# Side-chain substitutions in a minibinder against a Methylobacteriaceae exonuclease domain

The target is an exonuclease domain-containing protein from the bacterial family Methylobacteriaceae. The sequence used here may represent a single domain of it.

Target sequence: MFAAFDTETTGTPAPGLPLRHPRQPRVVEIGCVLYRPDGEVVDTFRSFLRPDGFTIPMEMRDLHGITVSAARRQGIPAAEAFGRLRAFLAGAGRIAIHFVPFDATMVAIEIAFGSPDPFGPGREFACTSAAAGAAVRGGGHLALDEACAGLLGRPPRRHHRALPDALDAMDLSLALERSGHLRTFDPERP

The binding site combines proline-containing loops with a helical surface, and the design facing it is a 66-residue minibinder.

Starting binder sequence: MKKKYPPSITFTKKGNIYTYRVRGSKGQEDVIPLGGKDMDIDDPEDVEDLLAEAKTLAEGILEFMQ

Modelled complex:
């Protein structure tokens, strides 16, 4: 069983601040898909996270269309969302993410603010951004829209929303594995 | 002993620009400006929700300063 995961946020991590700093960005939406290695989708998970002292800059709102008001109305507490996500991911041996450094840092911020670790031990990760960069440009990272165009011959489903982007990361992961360009790593085993 | 400043959160409204200003007990300051393009929402309930979250952010900043 494999998974793909994506977040939408209030911004990008601030490297000069502690992870538990009020000015760090926060997760607003999570999306995840469970799928078999042959590409059969088994289940999906999507949640808005209820704000707890975050605002959404207009630049970010323009990207994903999520307002503070919508997140307040539709969101659940971050700790509950991450607990549900951990249960959802329990059977997945691999988690694909388009640009792992961003989403891993966002998860670390939420853990620092009190949410449970949604991944747990014994997981492999695959960075579809890095693998797409290697496959198409010989290195670096490729944005989701560039990776979808170059490897799938199509645009993203609905870029800047968590579940559609997670589904595109799944498709990229499958394509990259078939072409021999997908690399996995375990952060617990350097 | 040096006298401590009283901690405070000050709210001001000037036109459609709202500001929370945070001052910690050691004179630390932070400012949360809102409005204009951040308030490009026609629904008054969206403004109230945004201001409520900005107030919670200001309170978190003040707590972190302590």
């Amino acid at each position: 069983m494999f998974a793909a995961f994506d977040t939408e946020t209030t911004g990008t991590p601030a490297p000069g601040l502690p992870l538990r700093h009020p000015r760090q960005p926060r997760v607003v939406e999570i999306g995840c898909v469970l799928y078999r290695p042959d590409g059969e989708v088994v289940d999906t998970f999507r949640s808005f996270l209820r704000p707890d002292g975050f605002t959404i800059p207009m630049e970010m709102r323009d990207l994903h269309g999520i307002t503070v008001s919508a997140a307040r109305r539709q969101g659940i507490p971050a700790a509950e969302a991450f607990g549900r996500l951990r249960a959802f991911l329990a059977g997945a041996g691999r988690i694909a993410i388009h640009f792992v450094p961003f989403d891993a840092t966002m998860v670390a911020i939420e853990i620092a603010f009190g949410s449970p670790d949604p991944f747990g031990p014994g997981r492999e990760f695959a960075c579809t951004s890095a693998a797409a960069g290697a496959a198409v440009r010989g290195g670096g990272h490729l944005a989701l829209d560039e990776a979808c165009a170059g490897l799938l011959g199509r645009p993203p489903r609905r870029h800047h929303r968590a579940l559609p982007d997670a589904l595109d990361a799944m498709d990229l992961s499958l394509a990259l594995e078939r072409s021999g360009h997908l690399r996995t790593f375990d952060p617990e085993r350097p | 002993m040096k006298k401590k400043y009283p901690p405070s959160i000050t709210f001001t409204k000037k036109g459609n620009i709202y500001t929370y200003r945070v001052r910690g007990s050691k004179g630390q300051e932070d400012v949360i400006p809102l409005g204009g393009k951040d308030m490009d929402i026609d629904d008054p309930e969206d403004v109230e929700d945004l201001l409520a979250e900005a107030k919670t952010l200001a309170e978190g900043i003040l707590e972190f300063m302590q």

At the outset, the binder's first helix supplies most of the interface. Its Asp46, Asp49, Leu50 and Glu53 face a target helix bearing Val68, Ser69 and Arg72. The binder helix also runs past the target loop from Pro51 to Thr55 and reaches target His21 and Pro22. On the binder's third strand, Asp30 and Val31 engage target Arg23.

All structures and binding effects described here are computed, and none has been measured. Each variant makes one substitution in the template, meaning the best binder design so far, and is compared with it.

## Asp49Glu

Lengthening binder Asp49 to glutamate is predicted to destabilize the complex. From the binder helix, the aspartate hydrogen-bonds to target Ser69, forms a salt bridge with target Arg72 and rests against both. The variant cannot be placed reliably on the target, so its contacts are unknown. Because the charge is preserved, the extra methylene may be carrying the carboxylate past its partners. Asp49 stays.

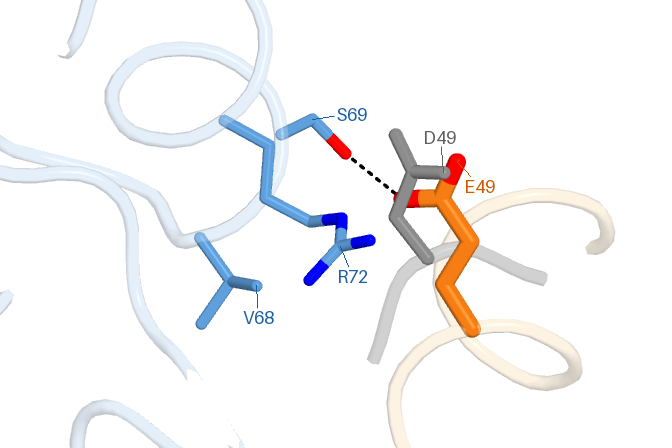
Asp49Glu beside target Val68, Ser69 and Arg72, with the old side chain in gray, the new one in orange and target residues in blue. Dashes in these pictures mark polar contacts in a single prediction; the discussion ignores those that don't recur across predictions.

## Leu50Phe

With phenylalanine replacing Leu50 in the binder helix, the modelled interaction gets weaker. Leucine lies against target Thr55 and Val68, whereas the variant has no dependable binding geometry. A rigid aromatic ring may be too bulky for this space between a target loop and helix. The template keeps leucine.

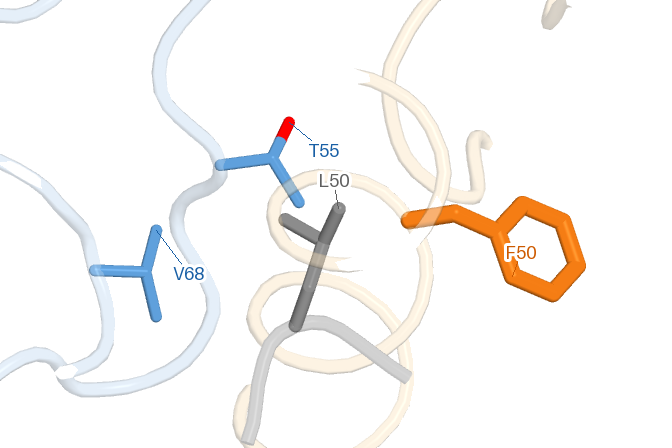
Leu50Phe, superimposed on the template's pose, near target Thr55 and Val68.

## Val31Glu

Val31Glu, on the binder's third strand, is expected to reduce affinity. Valine hydrogen-bonds to target Arg23 through its backbone, which glutamate could also do, and the variant's placement is uncertain. The contacts therefore leave the result unexplained, though losing a beta-branched, hydrophobic residue might unsettle the strand. Val31 is retained.

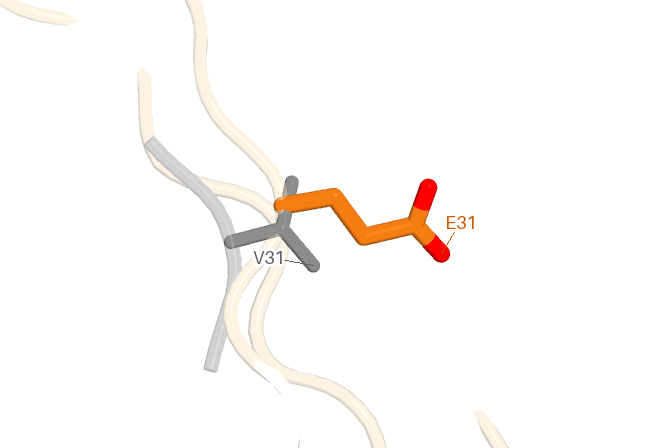
Val31Glu, overlaid on the template's pose, with no target residue near enough to be drawn.

## Glu53Asp

Shortening binder Glu53 to aspartate weakens the modelled interaction. This helix glutamate lies against target Pro51, Val68 and Arg72, hydrogen-bonds to the backbone of target Gly53 and pairs with the charge of Arg72. No trustworthy arrangement emerges for the variant. Aspartate probably lacks the reach to engage the target's loop and helix together, and the substitution is dropped.

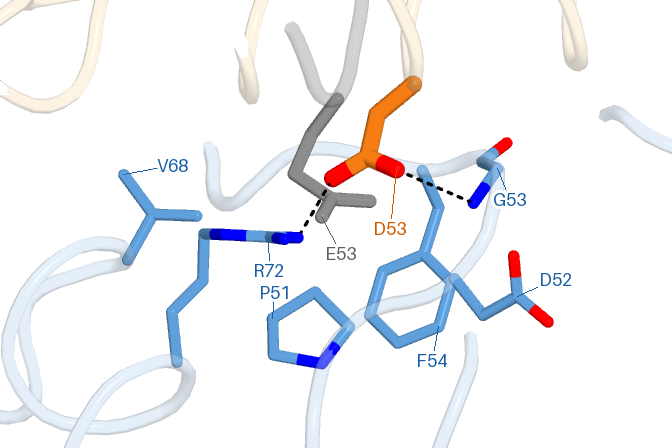
Glu53Asp among target Pro51, Asp52, Gly53, Phe54, Val68 and Arg72.

## Leu50Thr

Threonine in place of binder Leu50 is predicted to stabilize the complex greatly. It keeps leucine's contact with target Thr55 and gives up the one with Val68. The gains appear elsewhere: binder Lys37 forms a backbone-to-backbone hydrogen bond with target Met58, and binder Asp46 makes a salt bridge with target Arg61.

A plausible reading is that the smaller side chain lets neighboring parts of the binder settle against the target. A residue can thus lose contact locally while the interface as a whole benefits. This variant becomes the template.

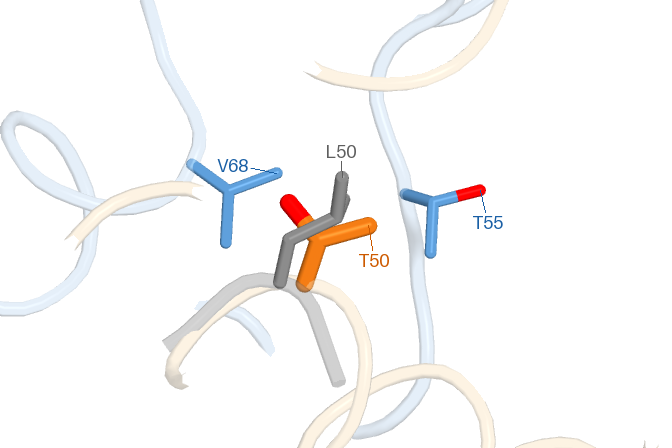
Leu50Thr next to target Thr55 and Val68.

## Met39Tyr

Met39Tyr, in a binder loop, leaves predicted affinity about the same. Both side chains only graze target Arg61. Nearby, binder Lys37 comes to rest against target Met58, while binder Asp46 trades its salt bridge with Arg61 for hydrogen bonds to the backbone of target Val68 and Ser69. These shifts may offset one another. The template keeps Met39.

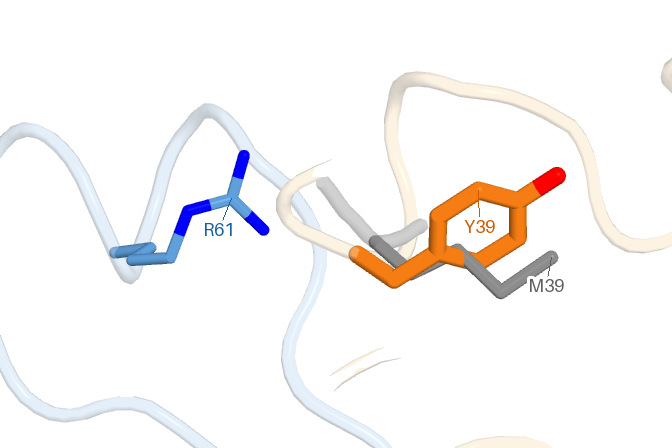
Met39Tyr shown with target Arg61.

## Phe64Val

The modelled interaction is essentially unchanged when Phe64, near the end of the binder helix, becomes valine. Either residue sits against target His21 and Pro22, suggesting that a small hydrophobic group can supply what the phenyl ring offers here. Valine is not carried forward.

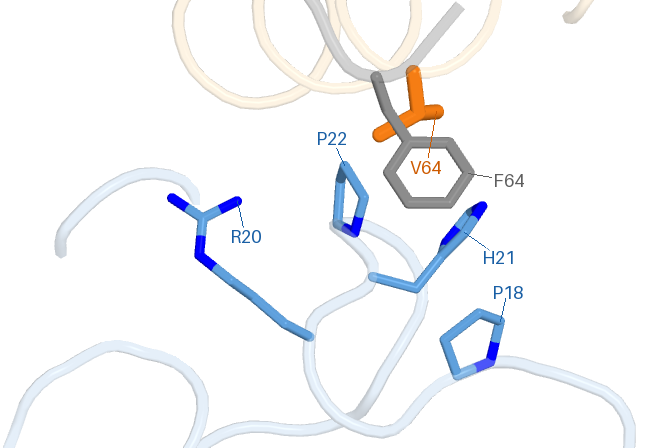
Phe64Val beside target Pro18, Arg20, His21 and Pro22.

## Thr50His

Changing binder Thr50 to histidine is expected to reduce affinity sharply. Threonine fits against target Thr55, but the histidine variant finds no convincing position on the target. Histidine is polar and phenylalanine is not, yet both fare poorly here, which points to bulk as the likely problem. Thr50 remains.

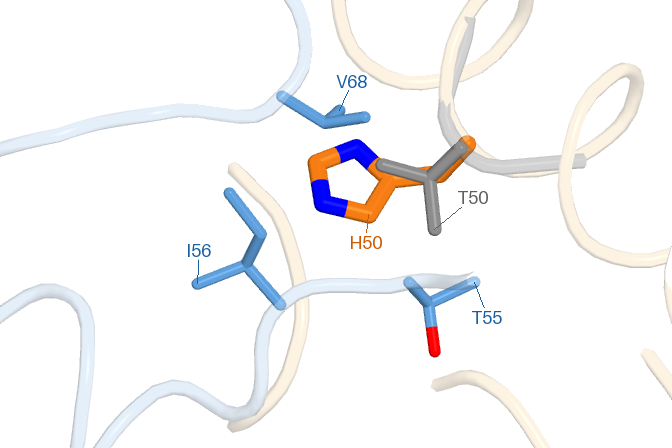
Thr50His with target Thr55, Ile56 and Val68.

## Glu45Asp

Glu45Asp, early in the binder helix, has no appreciable effect on the predicted stability of the complex. Glutamate only brushes target Ser69 and Arg73, and aspartate brushes Ser69 alone. With the charge preserved and so little contact in this template, there seems to be little to lose or gain. Glu45 stays.

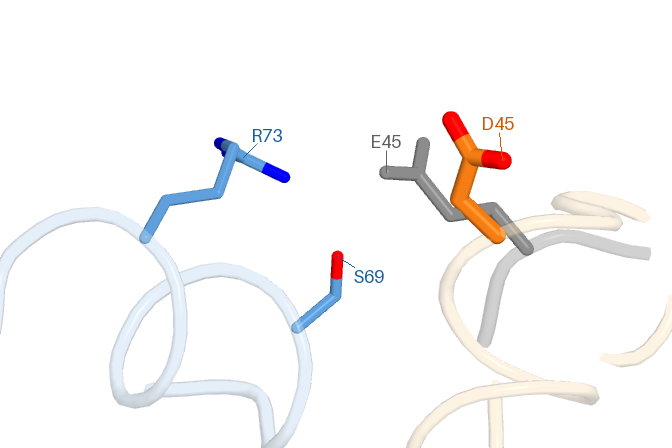
Glu45Asp near target Ser69 and Arg73.

## Phe64Trp

Replacing binder Phe64 with tryptophan is expected to enhance affinity. The indole keeps the contacts with target His21 and Pro22 and extends to Pro18 and Arg20. Proline rings often stack well against aromatic faces, so this loop suits a broad ring system. Since valine and phenylalanine reach the same residues and perform alike, the benefit probably comes from covering more of the loop. Trp64 joins the template.

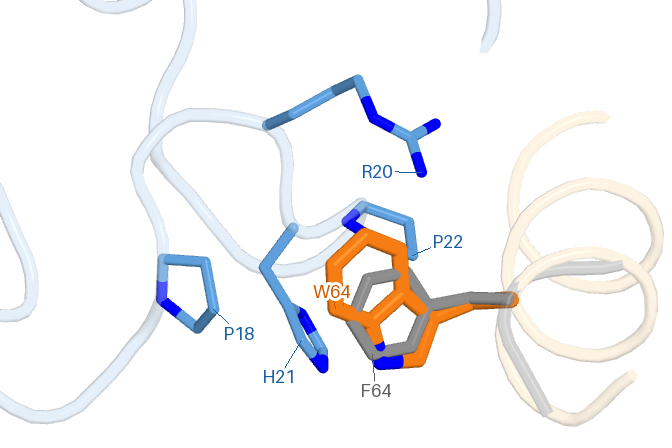
Phe64Trp alongside target Pro18, Arg20, His21 and Pro22.

## Asp46Glu

The modelled interaction gets stronger with Asp46Glu in the binder helix. Aspartate forms a salt bridge with target Arg61. Glutamate instead lies against target Thr67 and Val68, hydrogen-bonding to the backbone of Val68 and Ser69 and to the Ser69 side chain. Binder Glu45 also settles against target Ser69 and bonds to it through its own backbone.

Backbone NH groups at the start of a helix are good partners for a carboxylate, and the longer side chain appears to cap the target helix in this way. Glu46 is carried forward.

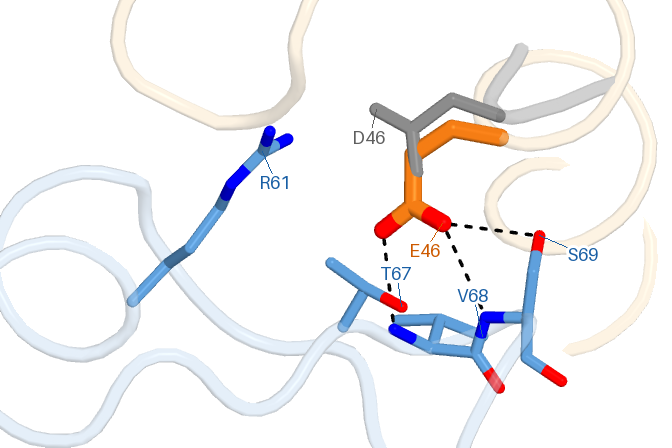
Asp46Glu with target Arg61, Thr67, Val68 and Ser69.

## Asp49Lys

Reversing the charge of binder Asp49 with lysine is predicted to destabilize the complex severely. Aspartate still bonds to target Ser69 and Arg72 in the template, while the variant yields no reliable bound structure. Lysine cannot replace the salt bridge and would probably repel the arginine. Together with Asp49Glu, this suggests that both charge and length matter. Asp49 is kept.

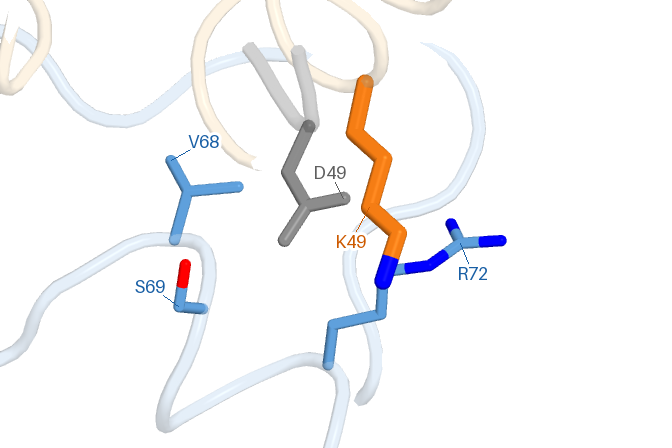
Asp49Lys beside target Val68, Ser69 and Arg72.

## Leu57Met

Predicted affinity holds roughly steady when Leu57 in the binder helix becomes methionine. Leucine touches target Pro22, whereas methionine touches target Gly53. The two hydrophobic side chains are similar in size and seem to exchange one modest contact for another. The template retains leucine.

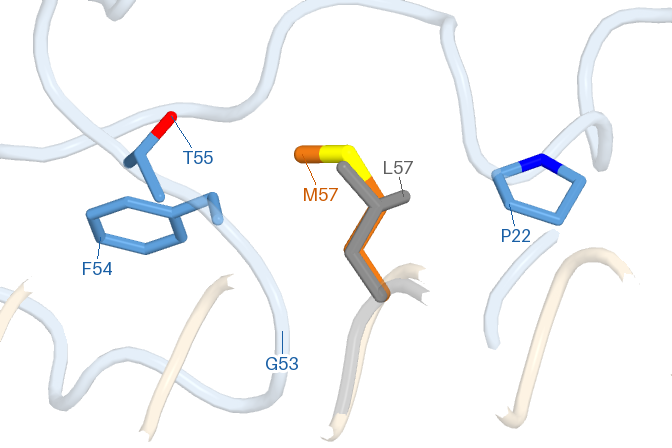
Leu57Met among target Pro22, Gly53, Phe54 and Thr55.

## Asp38Asn

Asp38Asn, which removes a charge from the binder loop, is expected to reduce affinity. Both residues merely skim target Ile56, Pro57 and Met58, so direct contacts do not explain the difference. Elsewhere, binder Asp40 gains contact with target Arg61 and the backbone of binder Glu46 bonds to target Ser69, but the backbone hydrogen bond between binder Lys37 and target Met58 disappears. Aspartate may help hold the loop in the shape that bond requires. Asp38 stays.

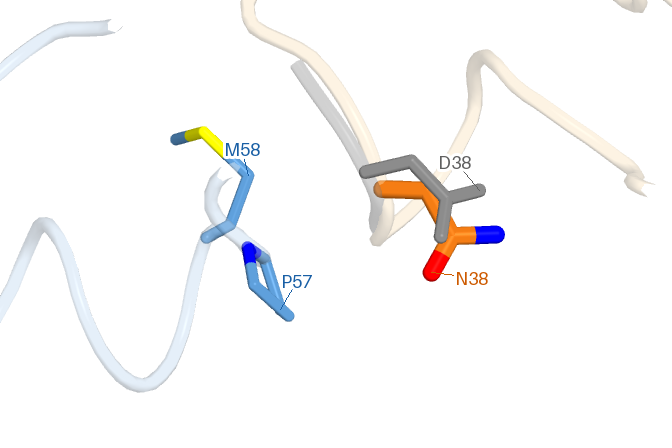
Asp38Asn near target Pro57 and Met58.

## Glu53Arg

With arginine replacing binder Glu53, the modelled interaction gets much weaker. The template's glutamate touches target Pro51, bonds to the backbone of target Gly53 and forms a salt bridge with target Arg72. How the variant would sit is unresolved, but a bulky cation is likely to repel Arg72 and cannot accept hydrogen bonds as a carboxylate does. Glu53 is retained.

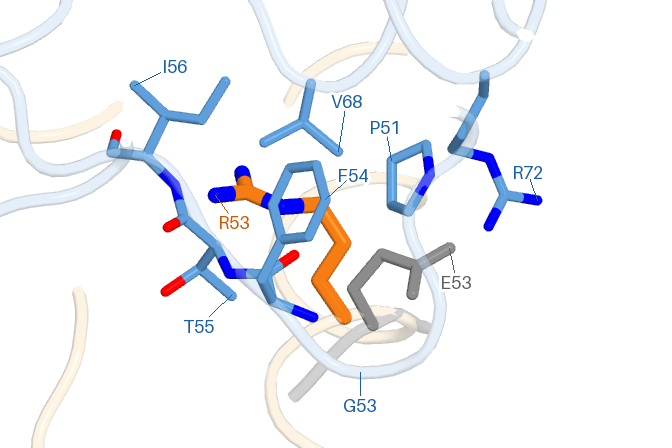
Glu53Arg, superimposed on the template's pose, with target residues including Pro51, Gly53, Val68 and Arg72.

## Asp40Gln

Asp40Gln, in the binder loop, is predicted to destabilize the complex. Aspartate rests against target Met58, while glutamine instead bonds through its backbone to target Arg61. As with Asp38Asn, the backbone hydrogen bond between binder Lys37 and target Met58 is lost, suggesting that this loop arrangement is worth more than the replacement contact. The template is unchanged.

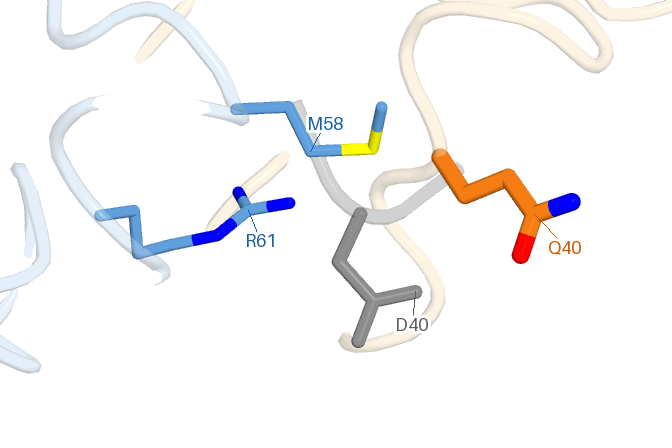
Asp40Gln beside target Met58 and Arg61.

## Leu50Thr, Phe64Trp and Asp46Glu together

The best design in the series carries Leu50Thr, Phe64Trp and Asp46Glu. Its modelled interaction is much stronger than that of the starting binder, and its interface is predicted with confidence.

Final binder sequence: MKKKYPPSITFTKKGNIYTYRVRGSKGQEDVIPLGGKDMDIDDPEEVEDTLAEAKTLAEGILEWMQ

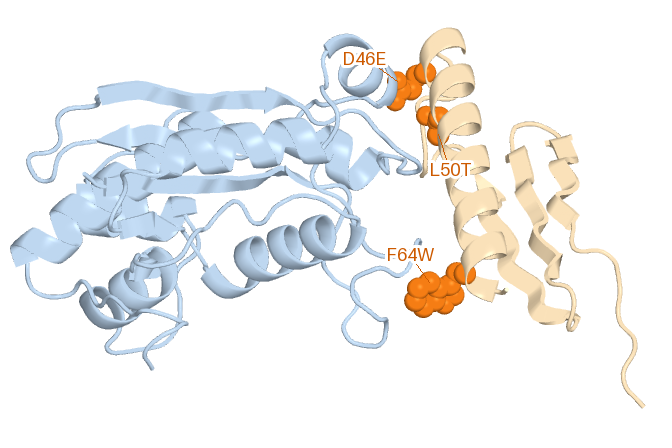
The whole final complex, with the target in pale blue, the binder in pale orange and the side chains that differ from the start as orange spheres.

## What this target wants from a binder

The predictions favor an acidic helix face with each carboxylate at a particular reach. Binder position 46 prefers glutamate for the backbone of target Val68 and Ser69, position 49 prefers aspartate for target Ser69 and Arg72, and position 53 prefers glutamate to span target Gly53 and Arg72. The two acids are not interchangeable at these sites, and positive charge at 49 or 53 is strongly disfavored.

Preferred size also depends on location. The models favor a small threonine at binder position 50, against target Thr55, over leucine or either ring tested. At position 64 they favor a broad tryptophan covering the target loop from Pro18 to Pro22.

Beyond the helix, the predictions support keeping binder Val31 rather than an acid in the strand that meets target Arg23. They also favor binder Asp38 and Asp40, which appear to sustain the backbone bond from binder Lys37 to target Met58. Binder positions 39, 45 and 57 each tolerate the one alternative tested, although Glu45 engages target Ser69 and Arg73 more closely in the final design and may be less forgiving there.